Scientist: The only tryptophan in our target, a universal stress protein from Rufibacter, sits at the binding site.

The target sequence is MTHVLLPSNFQEDSFASLVELTETFSGLPLKVVLFHALEIPTSITELLMLPREGGWEELAPKGFAQKCQRLVQELGQIQELTHTVFYGNTQRAFTNFLKAHRIDFMAVPKGFCFQALSTRSQNPLPFLEKAVLPLVTISPGEPQLAQAFA

The starting minibinder is GSLTLSEQLDILRKYAEKAIKQNKPEKVYVLFVYALFLYHFYTTNNDDEDDEDDDDDDEEEEEEEEEEEEDEVIEKLLDIISIMFNFLIHNFN

The two are predicted to dock like this:
């Protein structure tokens, strides 16, 4: 099973990008991980409390997870689609994240524009560009295609 | 025992990775708290060393190597903390 990582602002354009991904890699079954990058806290108090508080899922709009499930049901090439967060301040942390998710390659829509979801949000592009895994640029999705999955 | 701090951190990382593979967030959290305690202790004590406890340990030639090892130790520790934090954020609640 081929694992693909894409950056995401957890918005509708992520779904159009996934349609373009499947057209680019036609016939290859995919397990897709969408991620948003966050700075890891440096305060001991925050480091202890955040895992117990939870709530990273609230960074995505309501219904985002359900839309991911509908896309998987409609696109047989995508065997699994998940969204997650990466907390880290270093390239080595990002390497560990890639290994933890067993990522085979990464993809980015041409012209991807980072949008912060919280005060800890950070631009993922430097992590992608410095990683040793392959990084493929794909066409950006059409907005009308994104609405088709809404 | 007689393990260096760096070797102890390699062992801590192995324990953390094993607990993560076993999907045992309670064990990971214990290791995480321990790693945070080490990080706090190590960084707080380094700041206090400017207070000239000039012990002049008679081992002056190793001071430069010791500082480089301390930077490597801090980097290893932050790396281990990051691995466990990312696991716990997704799996503890």
């Amino acid at each position: 099973m081929t694992h693909v990582l894409l950056p995401s602002n957890f918005q509708e354009d992520s779904f159009a990008s996934l349609v373009e991904l499947t057209e680019t890699f036609s016939g290859l079954p995919l397990k897709v991980v969408l991620f948003h990058a966050l700075e890891i806290p440096t305060s001991i108090t925050e480091l202890l409390m955040l895992p117990r508080e939870g709530g990273w899922e609230e960074l995505a709009p309501k219904g985002f997870a359900q839309k991911c499930q509908r896309l998987v049901q409609e696109l047989g090439q995508i065997q699994e689609l998940t969204h997650t967060v990466f907390y880290g301040n270093t390239q080595r942390a990002f390497t560990n994240f890639l290994k933890a998710h067993r990522i085979d390659f990464m993809a980015v829509p041409k012209g991807f524009c980072f949008q912060a979801l919280s005060t800890r949000s950070q631009n993922p592009l430097p992590f992608l560009e410095k990683a040793v895994l392959p990084l493929v640029t794909i066409s950006p999705g059409e907005p009308q295609l994104a609405q088709a999955f809404a | 025992g007689s393990l260096t701090l760096s070797e102890q951190l390699d062992i801590l990382r192995k324990y953390a990775e094993k607990a993560i593979k076993q999907n045992k967030p309670e064990k990971v959290y214990v290791l995480f708290v321990y790693a945070l305690f080490l990080y706090h202790f190590y960084t707080t004590n380094n700041d206090d060393e400017d207070d000239e406890d000039d012990d002049d340990d008679d081992e002056e030639e190793e001071e430069e190597e010791e500082e480089e090892e301390e930077d490597e130790v801090i980097e290893k520790l932050l790396d281990i903390i990051s691995i466990m934090f990312n696991f716990l954020i997704h799996n503890f609640n």

How do they meet?

Colleague: Every structure and outcome here is a prediction, with no measured affinity behind it. The binder's second helix covers target Ile44, Leu47 and Leu48. Its third runs past target Pro51, Tyr87 and that tryptophan, Trp56, and also reaches Arg92 and Asn96. Each variant mutates the binder and is compared with the baseline, the best design so far.

Scientist: What does p.Phe32Lys/p.Leu88Ala/p.Ile89Ala do?

Colleague: Predicted affinity is much lower, and no reliable pose emerges. In the baseline, Phe32 rests on target Leu47, Leu88 on Pro51, and Ile89 on Leu50, Pro51, Trp56 and Tyr87. A charge and two methyl groups probably cover that hydrophobic surface poorly.

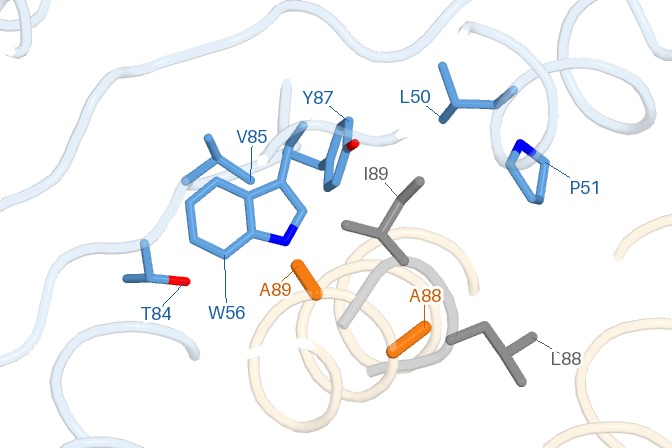
Binder p.Leu88Ala/p.Ile89Ala near target Pro51, Trp56 and Tyr87, with old side chains gray, new ones orange and target residues blue. Dashes in these pictures mark polar contacts in a single prediction; a bond that most other predictions lack is treated as absent in the text.

Scientist: And p.Tyr29Glu/p.Val33Asp/p.Asp79Ser?

Colleague: It is expected to hurt badly, leaving the binder's placement uncertain. Tyr29 and Val33 only graze target Leu48, but both become acidic beside it. Asp79 normally lies against target Arg92 and hydrogen-bonds to Asn96, and serine lacks its charge and reach. Either effect could matter.

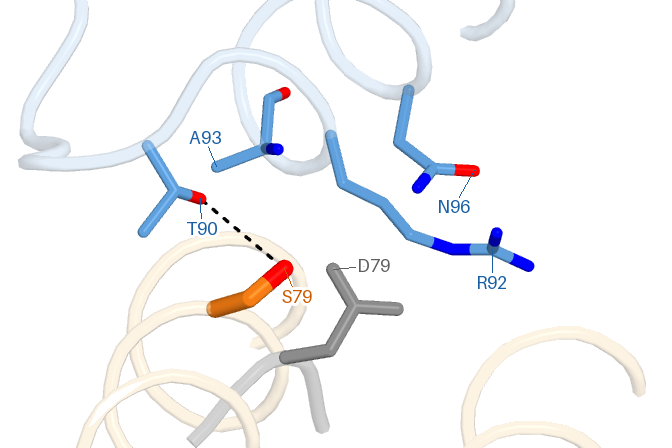
Binder p.Asp79Ser near target Thr90, Arg92 and Asn96.

Scientist: How about p.Arg13Glu/p.Thr43Gln/p.Phe85Leu?

Colleague: Predicted affinity is higher, so this becomes the baseline. Position 13, in the first helix, trades a hydrogen bond to target Asn96 for a salt bridge with Arg92. Leu85 keeps target Leu50, Pro51 and Tyr87 while releasing Ile40, Pro41 and Leu47, and Gln43 hardly touches anything. Binder Tyr29 and Phe32 now settle against Pro51. Better charge matching or snugger packing could be responsible.

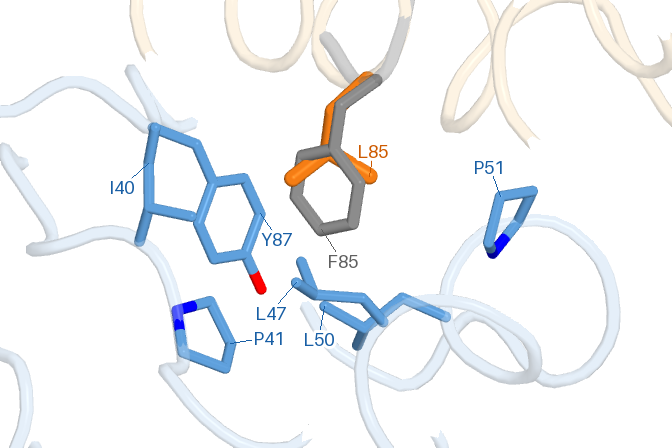
Binder p.Phe85Leu near target Leu50, Pro51 and Tyr87.

Scientist: What comes of p.Leu31Phe/p.Val33Glu/p.Ile89Val?

Colleague: Predicted affinity is about the same, and the baseline stays. Position 31 has no lasting contact either way, and Glu33 merely brushes target Leu48, where valine packs. Val89 retains target Trp56 and Tyr87 and adds Leu50, so a smaller branched hydrophobe seems acceptable there.

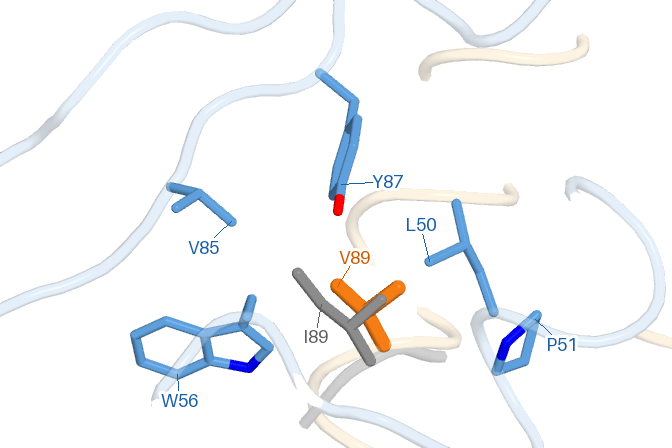
Binder p.Ile89Val near target Leu50, Trp56 and Tyr87.

Scientist: Where does p.Tyr29Glu/p.Leu85Tyr/p.Asn86Asp land?

Colleague: Far lower in predicted affinity, without a dependable pose. Baseline Tyr29 hydrogen-bonds to the backbone of target Leu48, and Asn86 to that of Tyr87. Aspartate cannot donate a hydrogen bond as asparagine can, and Tyr85 brings bulk and a hydroxyl toward target Leu50 and Pro51. Both are plausible costs.

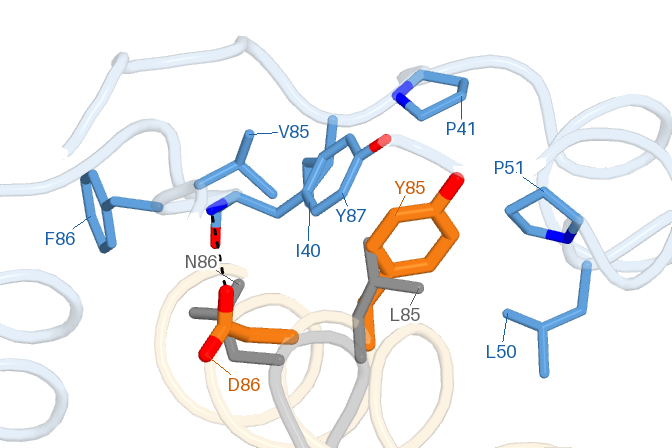
Binder p.Leu85Tyr/p.Asn86Asp near target Leu50, Pro51 and Tyr87.

Scientist: What about p.Phe32Ile/p.His40Val/p.Leu85Val?

Colleague: These are expected to hurt a great deal. Ile32 loses the ring's contacts with target Leu47 and Pro51, and Val85 also lets go of Pro51. Val40 still meets target Ile44, as histidine does. Hydrophobicity alone seems insufficient without the reach to cover the proline.

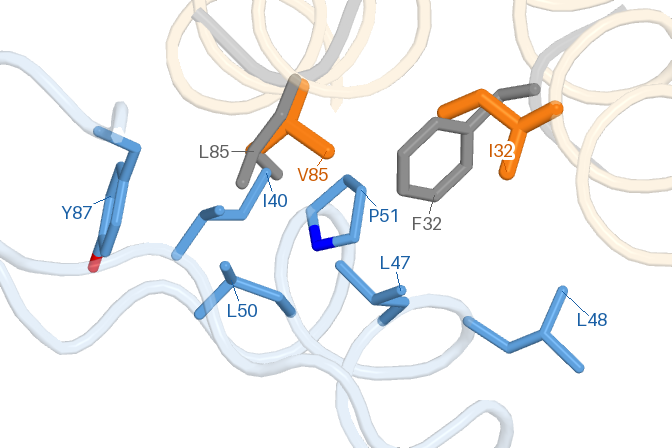
Binder p.Phe32Ile/p.Leu85Val near target Leu47, Pro51 and Tyr87.

Scientist: And p.Glu75Met/p.Lys76Asp/p.Asn86Tyr?

Colleague: Predicted affinity is sharply lower. Met75 keeps the contact with target Thr90, and Asp76 gains a salt bridge to Arg92. But Tyr86 abandons the target's Tyr87 backbone for Phe97, Ala100 and His101, and binder Tyr39 leaves target Ile44. The new contacts apparently cannot replace the old ones.

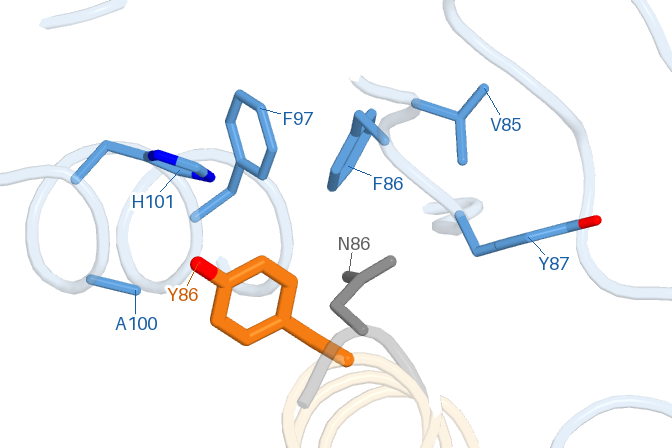
Binder p.Asn86Tyr near target Tyr87, Phe97 and His101.

Scientist: How does p.Tyr29Phe/p.Leu36Phe/p.Asn86Ile fare?

Colleague: It is expected to hurt severely, and no convincing complex forms. Phe29 and Ile86 lack the polar groups that bond to the target backbone at Leu48 and Tyr87. Phe36 may also crowd the place where leucine fits among target Ile44, Leu47 and Leu48.

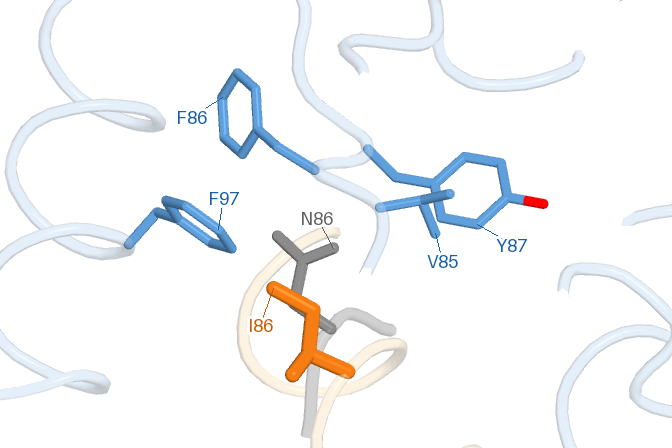
Binder p.Asn86Ile, overlaid on the baseline pose, near target Phe86 and Tyr87.

Scientist: What happens with p.Tyr29Asp/p.Phe32Tyr/p.Ile83Ser?

Colleague: They are expected to help, and all three enter the baseline. Asp29 exchanges tyrosine's packing and backbone bond for a salt bridge with target Arg52. Tyr32 keeps the ring against target Leu47 and Pro51 and adds a hydrogen bond to the Leu47 backbone. Ser83 hydrogen-bonds to target Asn96, which isoleucine only leans on. Binder Leu78 and Leu85 gain target Ile40, while Glu13 loses its salt bridge. Better polar pairing probably contributes, though no single mutation can take the credit.

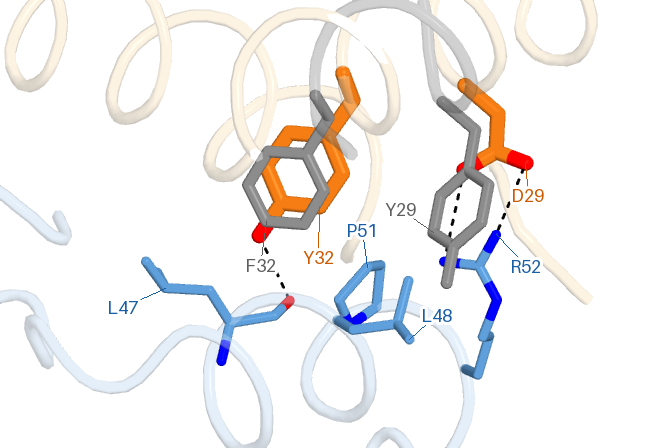
Binder p.Tyr29Asp/p.Phe32Tyr near target Leu47, Pro51 and Arg52.

Scientist: And p.Asp29Tyr/p.Leu85Met/p.Asn86Glu?

Colleague: Predicted affinity is far lower. Tyr29 recovers its earlier contacts at the cost of the salt bridge, and Met85 loses target Ile40 and Pro51. Glu86 turns from target Tyr87 toward Phe97 and His101, much as tyrosine does. That suggests the short asparagine suits the backbone of this target strand.

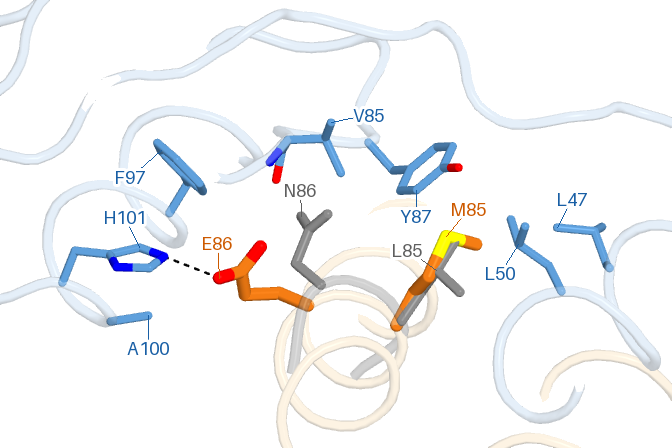
Binder p.Leu85Met/p.Asn86Glu near target Leu50, Tyr87 and His101.

Scientist: What is the effect of p.Leu36Val/p.Leu78Tyr/p.Ile81Leu?

Colleague: Lower predicted affinity. Val36 touches the same three target residues as leucine, and Tyr78 adds hydrogen bonds to target Asn89 and the Ile40 backbone. However, Leu81 loses target Leu47, binder Asp79 no longer packs against Thr90, and binder Ser83 loses its bond to Asn96. Those losses may outweigh the gains.

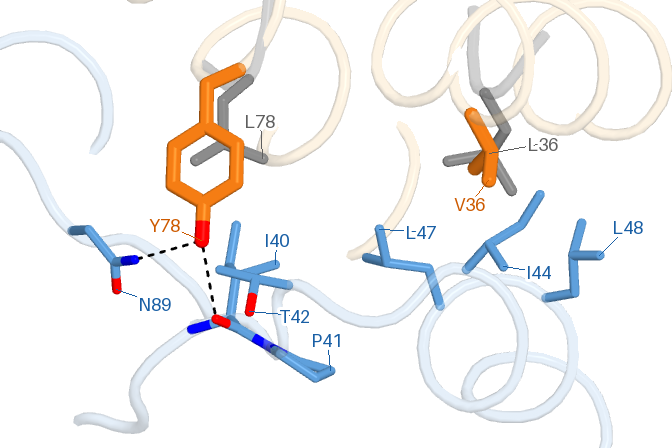
Binder p.Leu36Val/p.Leu78Tyr near target Ile40, Leu47 and Asn89.

Scientist: How about p.Asp29Ser/p.Asp79Pro/p.Ile81Asn?

Colleague: The set is expected to hurt greatly, with no trustworthy pose. It removes the acids pairing with target Arg52 and Arg92, along with Asp79's hydrogen bond to Thr90. Proline may also distort the third helix, and Asn81 offers a polar group to target Leu47.

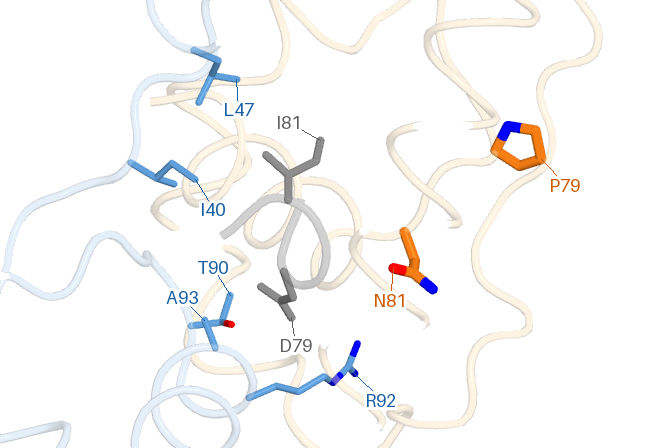
Binder p.Asp79Pro/p.Ile81Asn, overlaid on the baseline pose, near target Leu47, Thr90 and Arg92.

Scientist: And p.Tyr32Phe/p.Leu78Tyr/p.Phe92Tyr?

Colleague: Predicted affinity is lower. Phe32 keeps its packing but cannot bond to the target's Leu47 backbone. Tyr78 only skims target Ile40 here, and Tyr92, in the binder's tail, keeps Pro51 but loses Arg52. Binder Glu75 gains a salt bridge to target Arg92. The result fits a useful hydroxyl at position 32, without isolating it.

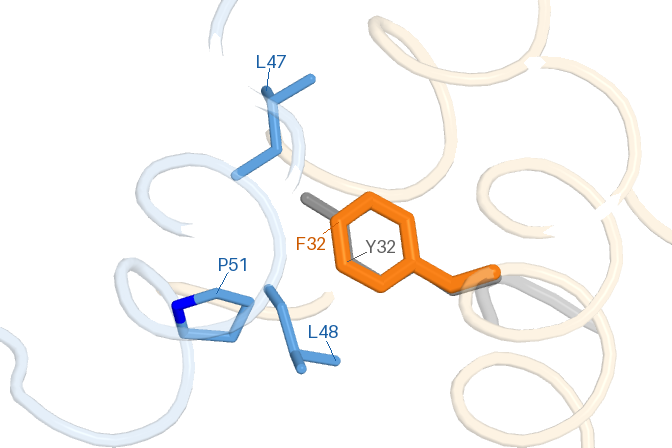
Binder p.Tyr32Phe near target Leu47, Leu48 and Pro51.

Scientist: What does p.Asp79Tyr/p.Ser82Phe/p.Ile89Tyr give?

Colleague: Much lower predicted affinity and no credible placement. Baseline Asp79 pairs with target Arg92, Ser82 hydrogen-bonds to the Tyr87 backbone, and Ile89 nestles against Trp56 and Tyr87. Three aromatic rings probably overcrowd this helix face while removing polar anchors.

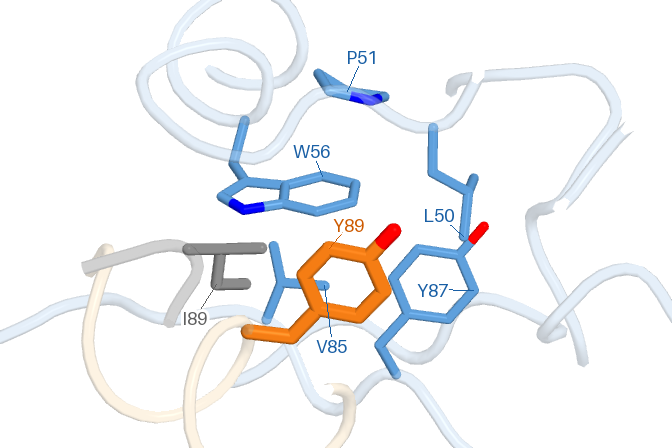
Binder p.Ile89Tyr near target Trp56 and Tyr87.

Scientist: What about p.Asp29Ser/p.Asp53Met/p.Phe92Pro?

Colleague: Predicted affinity is essentially unchanged, so the baseline stands. Ser29 drops the salt bridge to target Arg52, Pro92 gives up Pro51 and Arg52, and loop position 53 stays clear of the target. The contacts around Arg52 seem dispensable, although binder Glu75's new salt bridge to target Arg92 may compensate.

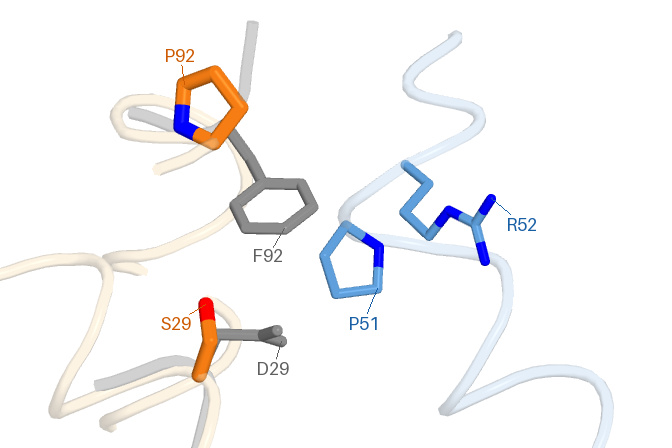
Binder p.Asp29Ser/p.Phe92Pro near target Pro51 and Arg52.

Scientist: And p.Leu36Tyr/p.Tyr39Gly/p.Asp79Tyr?

Colleague: That is expected to hurt substantially. The binder shifts, with Tyr36 keeping target Ile44 but losing Leu47 and Leu48, and Gly39 leaving Thr42. Tyr79 lies against target Arg92 and Ala93, without aspartate's salt bridge or hydrogen bond. Binder Leu78 and Leu85 also lose target Ile40, so the bulkier residues may be displacing both helices.

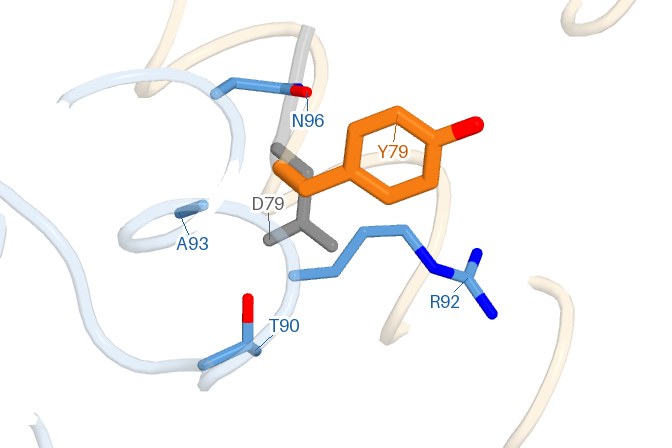
Binder p.Asp79Tyr near target Thr90, Arg92 and Ala93.

Scientist: How does p.Leu36Asn/p.Ser82Asp/p.Phe92Leu do?

Colleague: Predicted affinity is far lower, and the pose is unresolved. Asn36 puts an amide where leucine meets target Ile44, Leu47 and Leu48, while Asp82 replaces a hydroxyl bonded to the Tyr87 backbone with a charge. These seem likelier causes than Leu92, since a variant with proline there holds level.

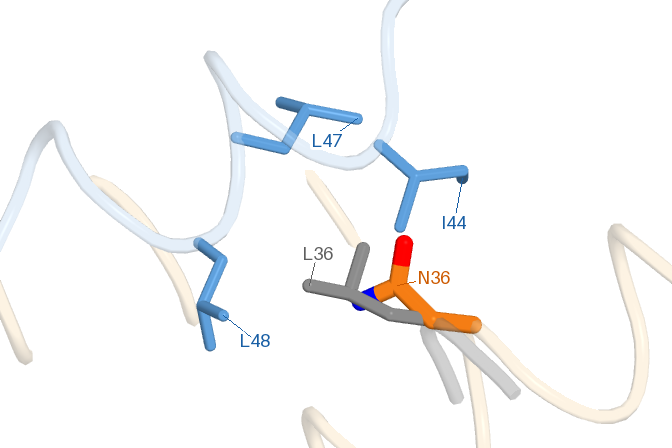
Binder p.Leu36Asn, overlaid on the baseline pose, near target Ile44, Leu47 and Leu48.

Scientist: Which design is best overall?

Colleague: The one carrying p.Arg13Glu/p.Tyr29Asp/p.Phe32Tyr/p.Thr43Gln/p.Ile83Ser/p.Phe85Leu. Its predicted affinity is higher than the starting design's, and its interface is modelled with confidence.

Its sequence is GSLTLSEQLDILEKYAEKAIKQNKPEKVDVLYVYALFLYHFYQTNNDDEDDEDDDDDDEEEEEEEEEEEEDEVIEKLLDIISSMLNFLIHNFN

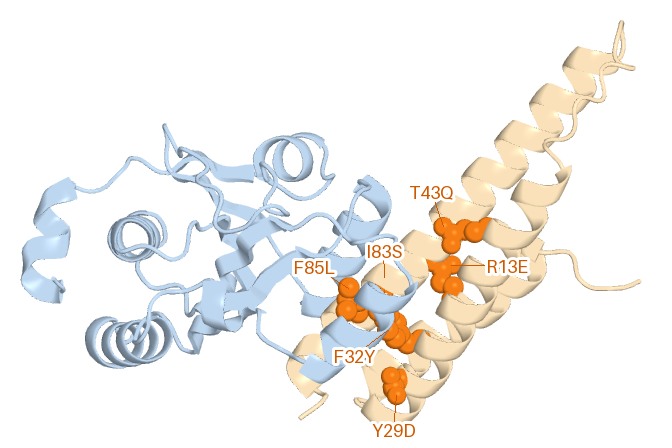
The final complex, with the target pale blue, the binder pale orange and side chains that differ from the start as orange spheres.

Scientist: So what does this target want from a binder?

Colleague: The predictions favor well-fitted hydrophobic side chains: Leu36 against target Ile44, Leu47 and Leu48, Ile81 against Leu47, Leu85 against Leu50, Pro51 and Tyr87, and isoleucine or valine at 89 against Trp56. At binder position 32 they favor tyrosine, which both covers target Pro51 and bonds to the Leu47 backbone.

The favored polar residues are short: Ser82 and Asn86 for the target's Tyr87 backbone, Ser83 for Asn96, and Asp79 for Thr90 and Arg92. Binder positions 29 and 92 look more forgiving.

Every variant replacing binder Leu36, Asp79, Ser82 or Asn86 has lower predicted affinity, though always with other mutations present. The predictions argue against crowding those positions with rings, putting polar groups against the hydrophobic patch, or trading the bonds to the target's Tyr87 backbone for contacts farther out.